The target is an endonuclease domain-containing protein from Phenylobacterium sp.

Target sequence: MTEPEVMLWSRLRRRLPDEPVFRRQHPVGVYILDFFCPTARLAVEIDGHLHGEDAQRAHDERRDRWLVSQSLVVQRITASSVFEDVDEIADGLRILAASLAGQKP

Starting nanobody, numbered sequentially along the chain: QVQLQESGGGLVQAGGSLRLSCAASGSIAGFRIYTWYRQAPGKQREWVATMTNKGLIFYASSVEGRFTLSRDNAKNTVYLQMNSLKPEDTAVYYCNLANRKGSYWGQGTQVTVSS

Here is the predicted structure of the unmutated complex.
Amino acid sequence: MTEPEVMLWSRLRRRLPDEPVFRRQHPVGVYILDFFCPTARLAVEIDGHLHGEDAQRAHDERRDRWLVSQSLVVQRITASSVFEDVDEIADGLRILAASLAGQKP
Amino acid sequence: QVQLQESGGGLVQAGGSLRLSCAASGSIAGFRIYTWYRQAPGKQREWVATMTNKGLIFYASSVEGRFTLSRDNAKNTVYLQMNSLKPEDTAVYYCNLANRKGSYWGQGTQVTVSS
Repeated sequence: MTEPEVMLWSRLRRRLPDEPVFRRQHPVGVYILDFFCPTARLAVEIDGHLHGEDAQRAHDERRDRWLVSQSLVVQRITASSVFEDVDEIADGLRILAASLAGQKP
Repeated sequence: QVQLQESGGGLVQAGGSLRLSCAASGSIAGFRIYTWYRQAPGKQREWVATMTNKGLIFYASSVEGRFTLSRDNAKNTVYLQMNSLKPEDTAVYYCNLANRKGSYWGQGTQVTVSS
């Protein structure tokens, strides 16, 4: 795992009562997701590349479209935002996951 | 009990813009999450964008760079600015505000993007 992945996992791995649970390095089809919350169907990807790399952006868009076709919500998080405030990212992801889990059909 | 009402939908040509509003009957400052969803005919409800109470914003990849979520606590209103609209954005858009104990939904506003 990369450094920002280690930082974020250290916050997400905590299991709290009645809170959605995250897994790391979760396989879906031919892809491996950095993090995944099953009850929210939330995929989280830490992205280390910058805007402006067209080939990488196109690949990521194709991957995201496929994941959405599998009823997953895909959230990309930049490595820089993790370094800036990992606790805010983790809190936000937990809140998002709880909201999505409450809204499942 | 807070009631939510969406507005700002309508018919627009591809490439155009709309701003959706979600007006609340009471304070929105106490919620933890402020979300827009959309649902096209015959499809499952799709998550669009979410803001936390601290202002961190998450977007679905299909709308990132085109849509901007914001709120004005003084006006008890949540907004979704939608730019560079595509026919695929055609849907009923719903506002959802939630805390740990429950959530509140508006009745939705129709957005139709013609090619």

All structures and binding outcomes here are computed predictions, not measurements.

What do the CDR2 swaps N53D and L56R do to the starting nanobody? Predicted binding is improved. R56 keeps leucine's packing against target E88 and I89 and adds a salt bridge to E88. D53 lies near the like-charged target D91, where asparagine had no stable contact. The bridge is the likelier benefit, though neither swap is isolated. This design becomes the reference, the best so far and the base for further swaps.

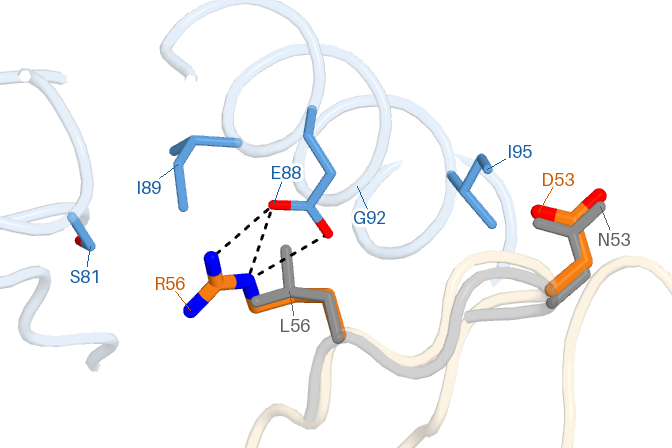
L56R and N53D near target E88, I89 and I95, with old side chains gray, new ones orange and target residues blue. Throughout, dashed lines are the polar contacts of just the one model drawn; some don't hold up in repeat predictions, and the text doesn't count them.

How does the reference respond to T52I with F58L, both in CDR2? Predicted affinity is far lower. In the reference, T52 rests against target G92 and I95, and F58 against target Q75, G92, L93 and L96. The variant cannot be placed reliably, so disrupted packing is only an inference.

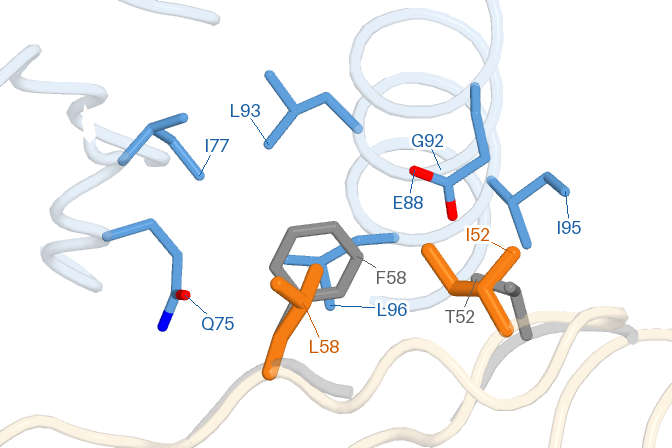
F58L and T52I laid onto the earlier pose, near target Q75, G92, I95 and L96.

What if F58L is paired with T35I in CDR1? This is a much poorer predicted binder. T35 only grazes target S99, while F58 has broad contacts to lose. With no dependable pose, the trial cannot separate their effects.

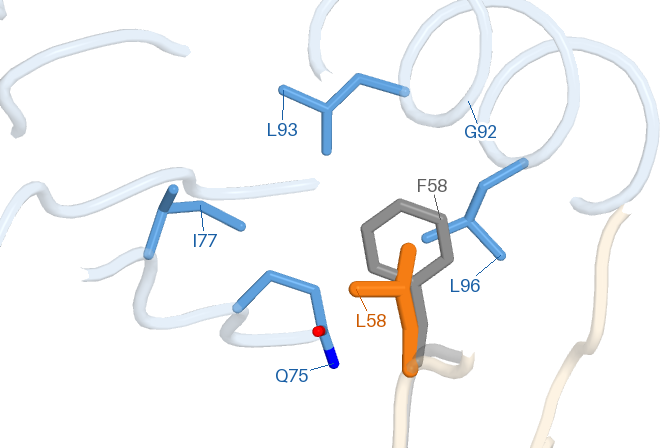
F58L laid onto the earlier pose, beside target Q75, G92, L93 and L96.

Does K101Y in CDR3 make a difference? Predicted binding is essentially unchanged. Neither lysine nor tyrosine holds a contact with the target, although binder R32 now leans on target I95. The reference keeps K101.

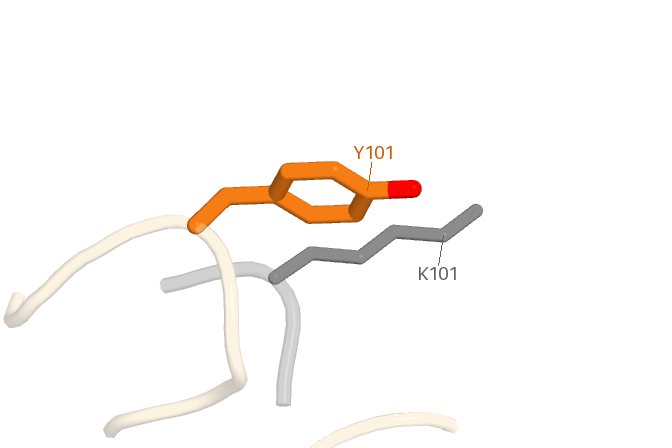
K101Y, with no target residue close enough to draw.

What does F58L do alone? It is predicted to weaken binding. Leucine only brushes target Q75, R76, I77, S81 and I89, and the pose shifts. Binder framework residue W47 loses target V73, L96 and L100, and new packing elsewhere does not compensate. The broad phenyl ring probably seats the nanobody on this largely nonpolar patch. The steeper losses in the paired trials suggest that T52I and T35I each added harm.

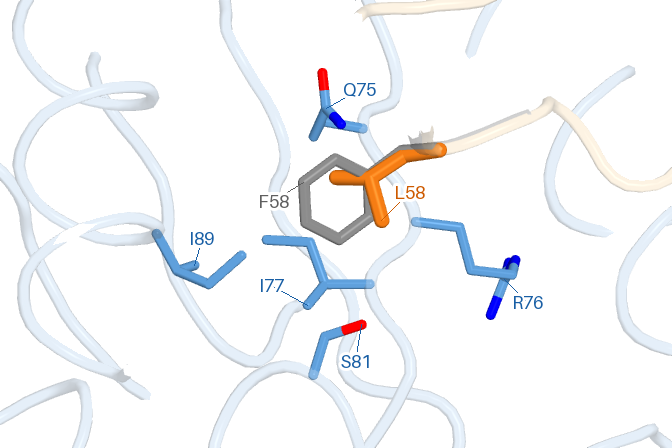
F58L with the old binder laid onto the new pose, near target Q75, R76, I77, S81 and I89.

How do I33L in CDR1 and S103I in CDR3 fare together? Predicted binding is greatly reduced. Beforehand, I33 lies against target I95 and S99, and binder S103 has no lasting partner. The new pose is too uncertain for contacts to explain the loss.

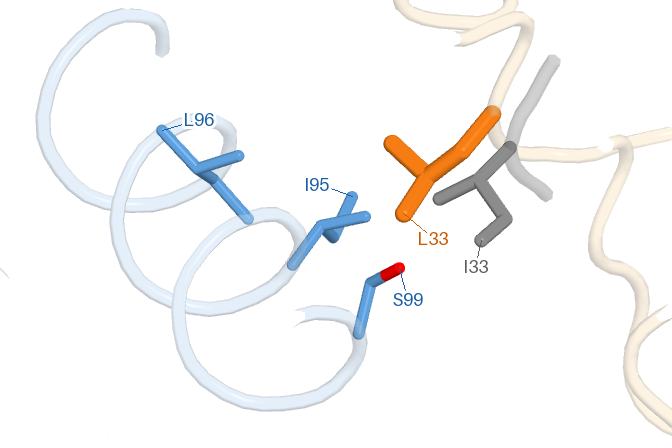
I33L beside target I95, L96 and S99.

What follows from T52K with the reversion D53N? The variant is predicted to bind far more weakly, and its placement is unreliable. Removing a negative charge near target D91 seems unlikely to hurt, so suspicion falls on the long, charged lysine where threonine met target G92 and I95.

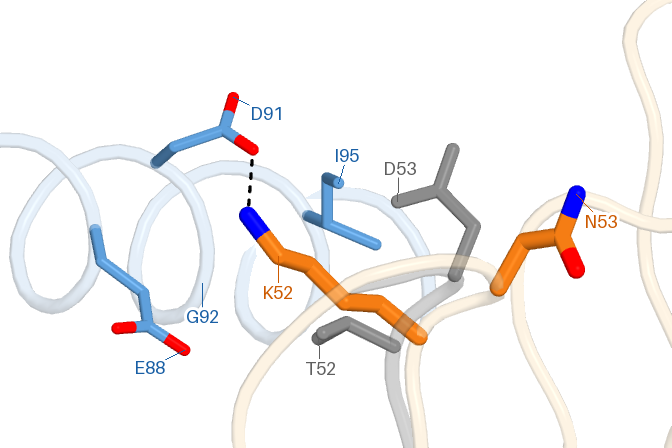
T52K and D53N near target E88, D91, G92 and I95.

What is the effect of S103R in CDR3? Predicted affinity is higher. Where serine made no stable contact, arginine hydrogen-bonds to the backbone of target S99 and rests against target G102. Its length apparently brings a hydrogen-bond donor within reach of the helix. S103R joins the reference.

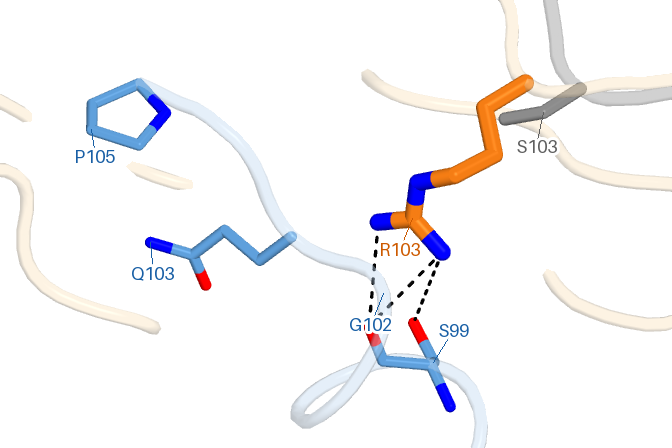
S103R beside target S99, G102, Q103 and P105.

What happens when the binder takes I33S and G102D? It is predicted to bind far more tightly. S33 only skims target I95 and S99, where isoleucine packed, and binder position 102 has no consistent contact before or after. Nearby, however, binder R32 gains a salt bridge to target D91 and packing on I95, and binder T35 hydrogen-bonds to target S99. A smaller residue 33 may let its neighbours settle against the helix, but neither swap can claim the credit alone. Both enter the reference.

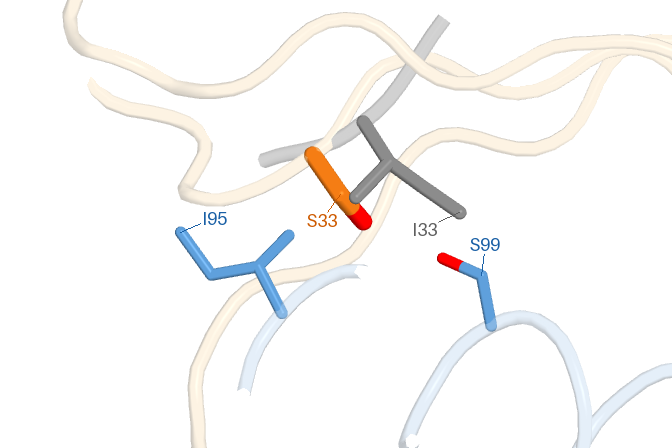
I33S beside target I95 and S99.

How much does R32M in CDR1 matter? Predicted affinity stays about the same. Methionine keeps the packing on target I95 but gives up salt bridges to target E19 and D91. Binder D53 also stops sitting close to that aspartate, which may offset the loss. R32 stays.

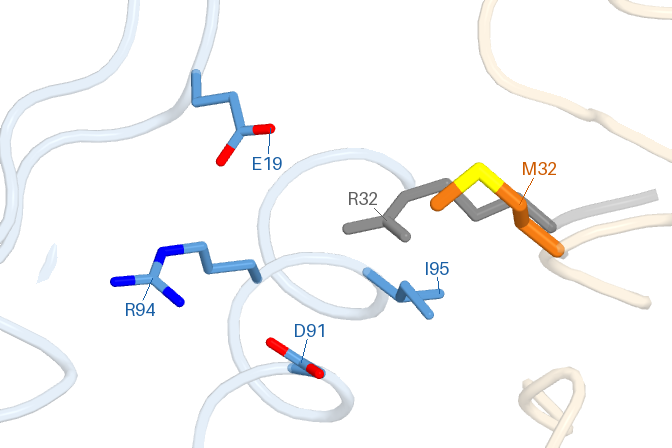
R32M near target E19, D91, R94 and I95.

And the swap T35N? It leaves predicted binding about level. Asparagine hydrogen-bonds to target S99 as threonine does, so either small polar side chain seems to serve. The reference retains T35.

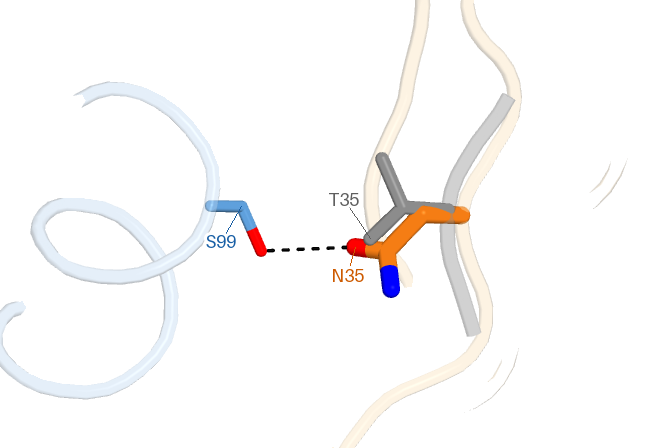
T35N beside target S99.

What comes of combining S33T and R56K? Predicted binding is reduced. Despite its positive charge, lysine loses the bridge to target E88 and scarcely meets E88 or I89. T33 gains packing and a hydrogen bond with target S99, but binder T35 and Y37 lose their bonds to that residue, and binder R32 loses its bridge to target D91. Other new contacts do not make up the difference, and either swap could be responsible.

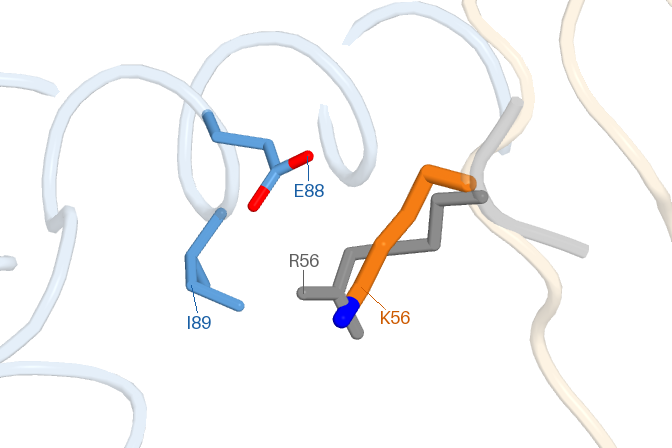
R56K beside target E88 and I89.

How does R56W compare with the reference? It is a poorer predicted binder. Tryptophan lies against target I77, I89 and G92, giving up the E88 salt bridge. Binder F58 also loses target L93, and binder Y59 loses its backbone hydrogen bond to target Q75. Aromatic bulk appears not to replace arginine's charge and fit.

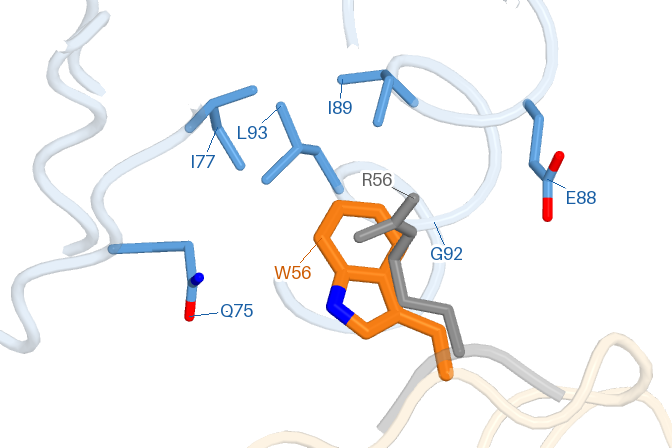
R56W among target I77, E88, I89, G92 and L93.

What about R56G together with F58Y? The pair is predicted to weaken binding greatly. Glycine has no side chain to engage target E88 and I89. Tyrosine keeps target Q75, G92 and L96 but loses L93, perhaps because its hydroxyl suits that nonpolar spot poorly. Each swap's share is unknown.

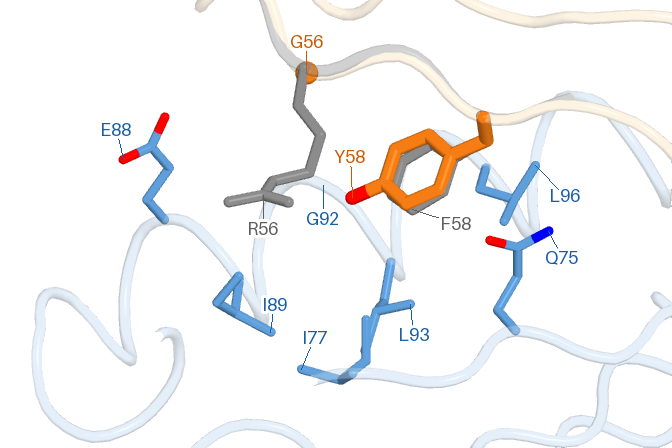
F58Y and R56G near target Q75, E88, I89, L93 and L96.

Where do the CDR2 swaps F58Q and Y59S lead? Predicted affinity is much lower. Glutamine hydrogen-bonds to the backbone of target G92 but retains packing only on L96. S59 merely grazes target Q75, to which Y59's backbone was bonded, and binder K54 and R56 both let go of target E88. One new polar bond seems a poor exchange for the ring's packing, though Y59S may contribute.

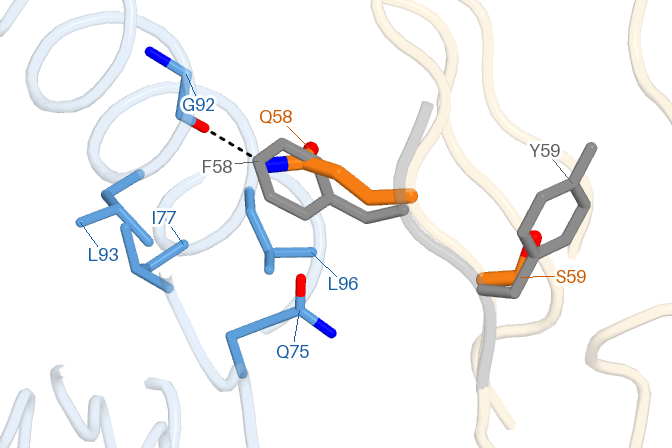
F58Q and Y59S near target Q75, G92, L93 and L96.

What do T52Y and Y59K do together? The variant is predicted to bind much more weakly. Tyrosine keeps threonine's contact with target I95, adds packing on E88 and G92, and bonds to the E88 backbone. K59 preserves the backbone bond to target Q75. Yet binder R32 loses its bridge to target D91, and binder T35 and Y37 lose their bonds to target S99. The larger residue 52 may push those neighbours off the helix, though it is not tested alone.

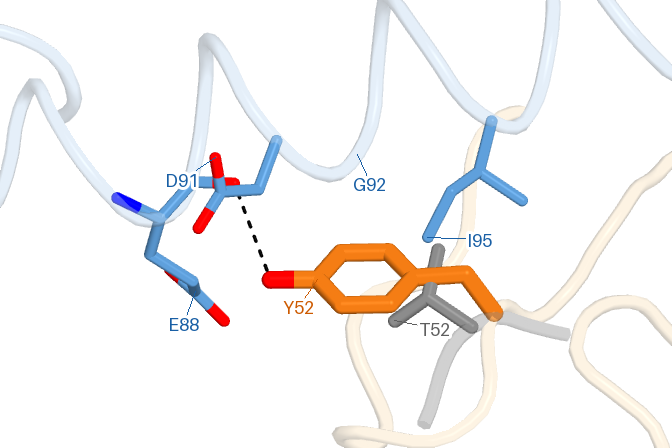
T52Y beside target E88, D91, G92 and I95.

The best design overall carries I33S, N53D, L56R, G102D and S103R. It is a far better predicted binder than the start, with a confidently modelled interface.

Its sequence: QVQLQESGGGLVQAGGSLRLSCAASGSIAGFRSYTWYRQAPGKQREWVATMTDKGRIFYASSVEGRFTLSRDNAKNTVYLQMNSLKPEDTAVYYCNLANRKDRYWGQGTQVTVSS

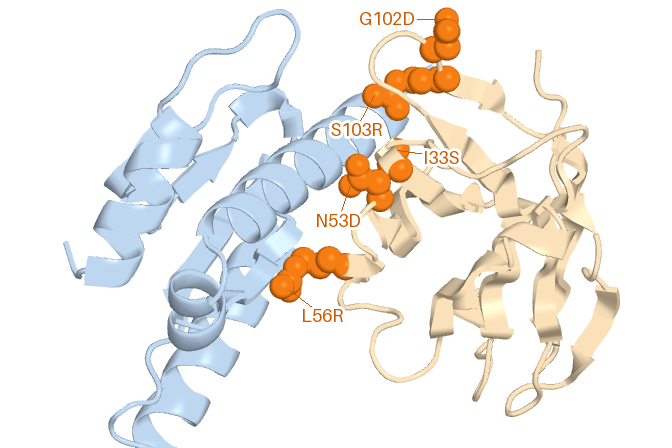
The whole final complex, with the target pale blue, the binder pale orange and side chains that differ from the start as orange spheres.

Against this target, the predictions favor a nonpolar core with polar edges. Binder F58 covers target Q75, G92, L93 and L96, while binder W47 covers target V73, L96 and L100. Arginine suits binder position 56, pairing with target E88, and position 103, reaching the helix backbone, at target A98 in the final model. Threonine or asparagine at binder position 35 can bond to target S99, as binder Y37 does to its backbone, and position 32 accepts arginine or methionine against target I95.

The predictions also lean toward small side chains in the binder, serine at 33 and threonine at 52, although that evidence comes from paired swaps and S33 arrived with D102. They disfavor replacing F58 or R56, and adding local contacts at the expense of the surrounding hydrogen bonds and salt bridges.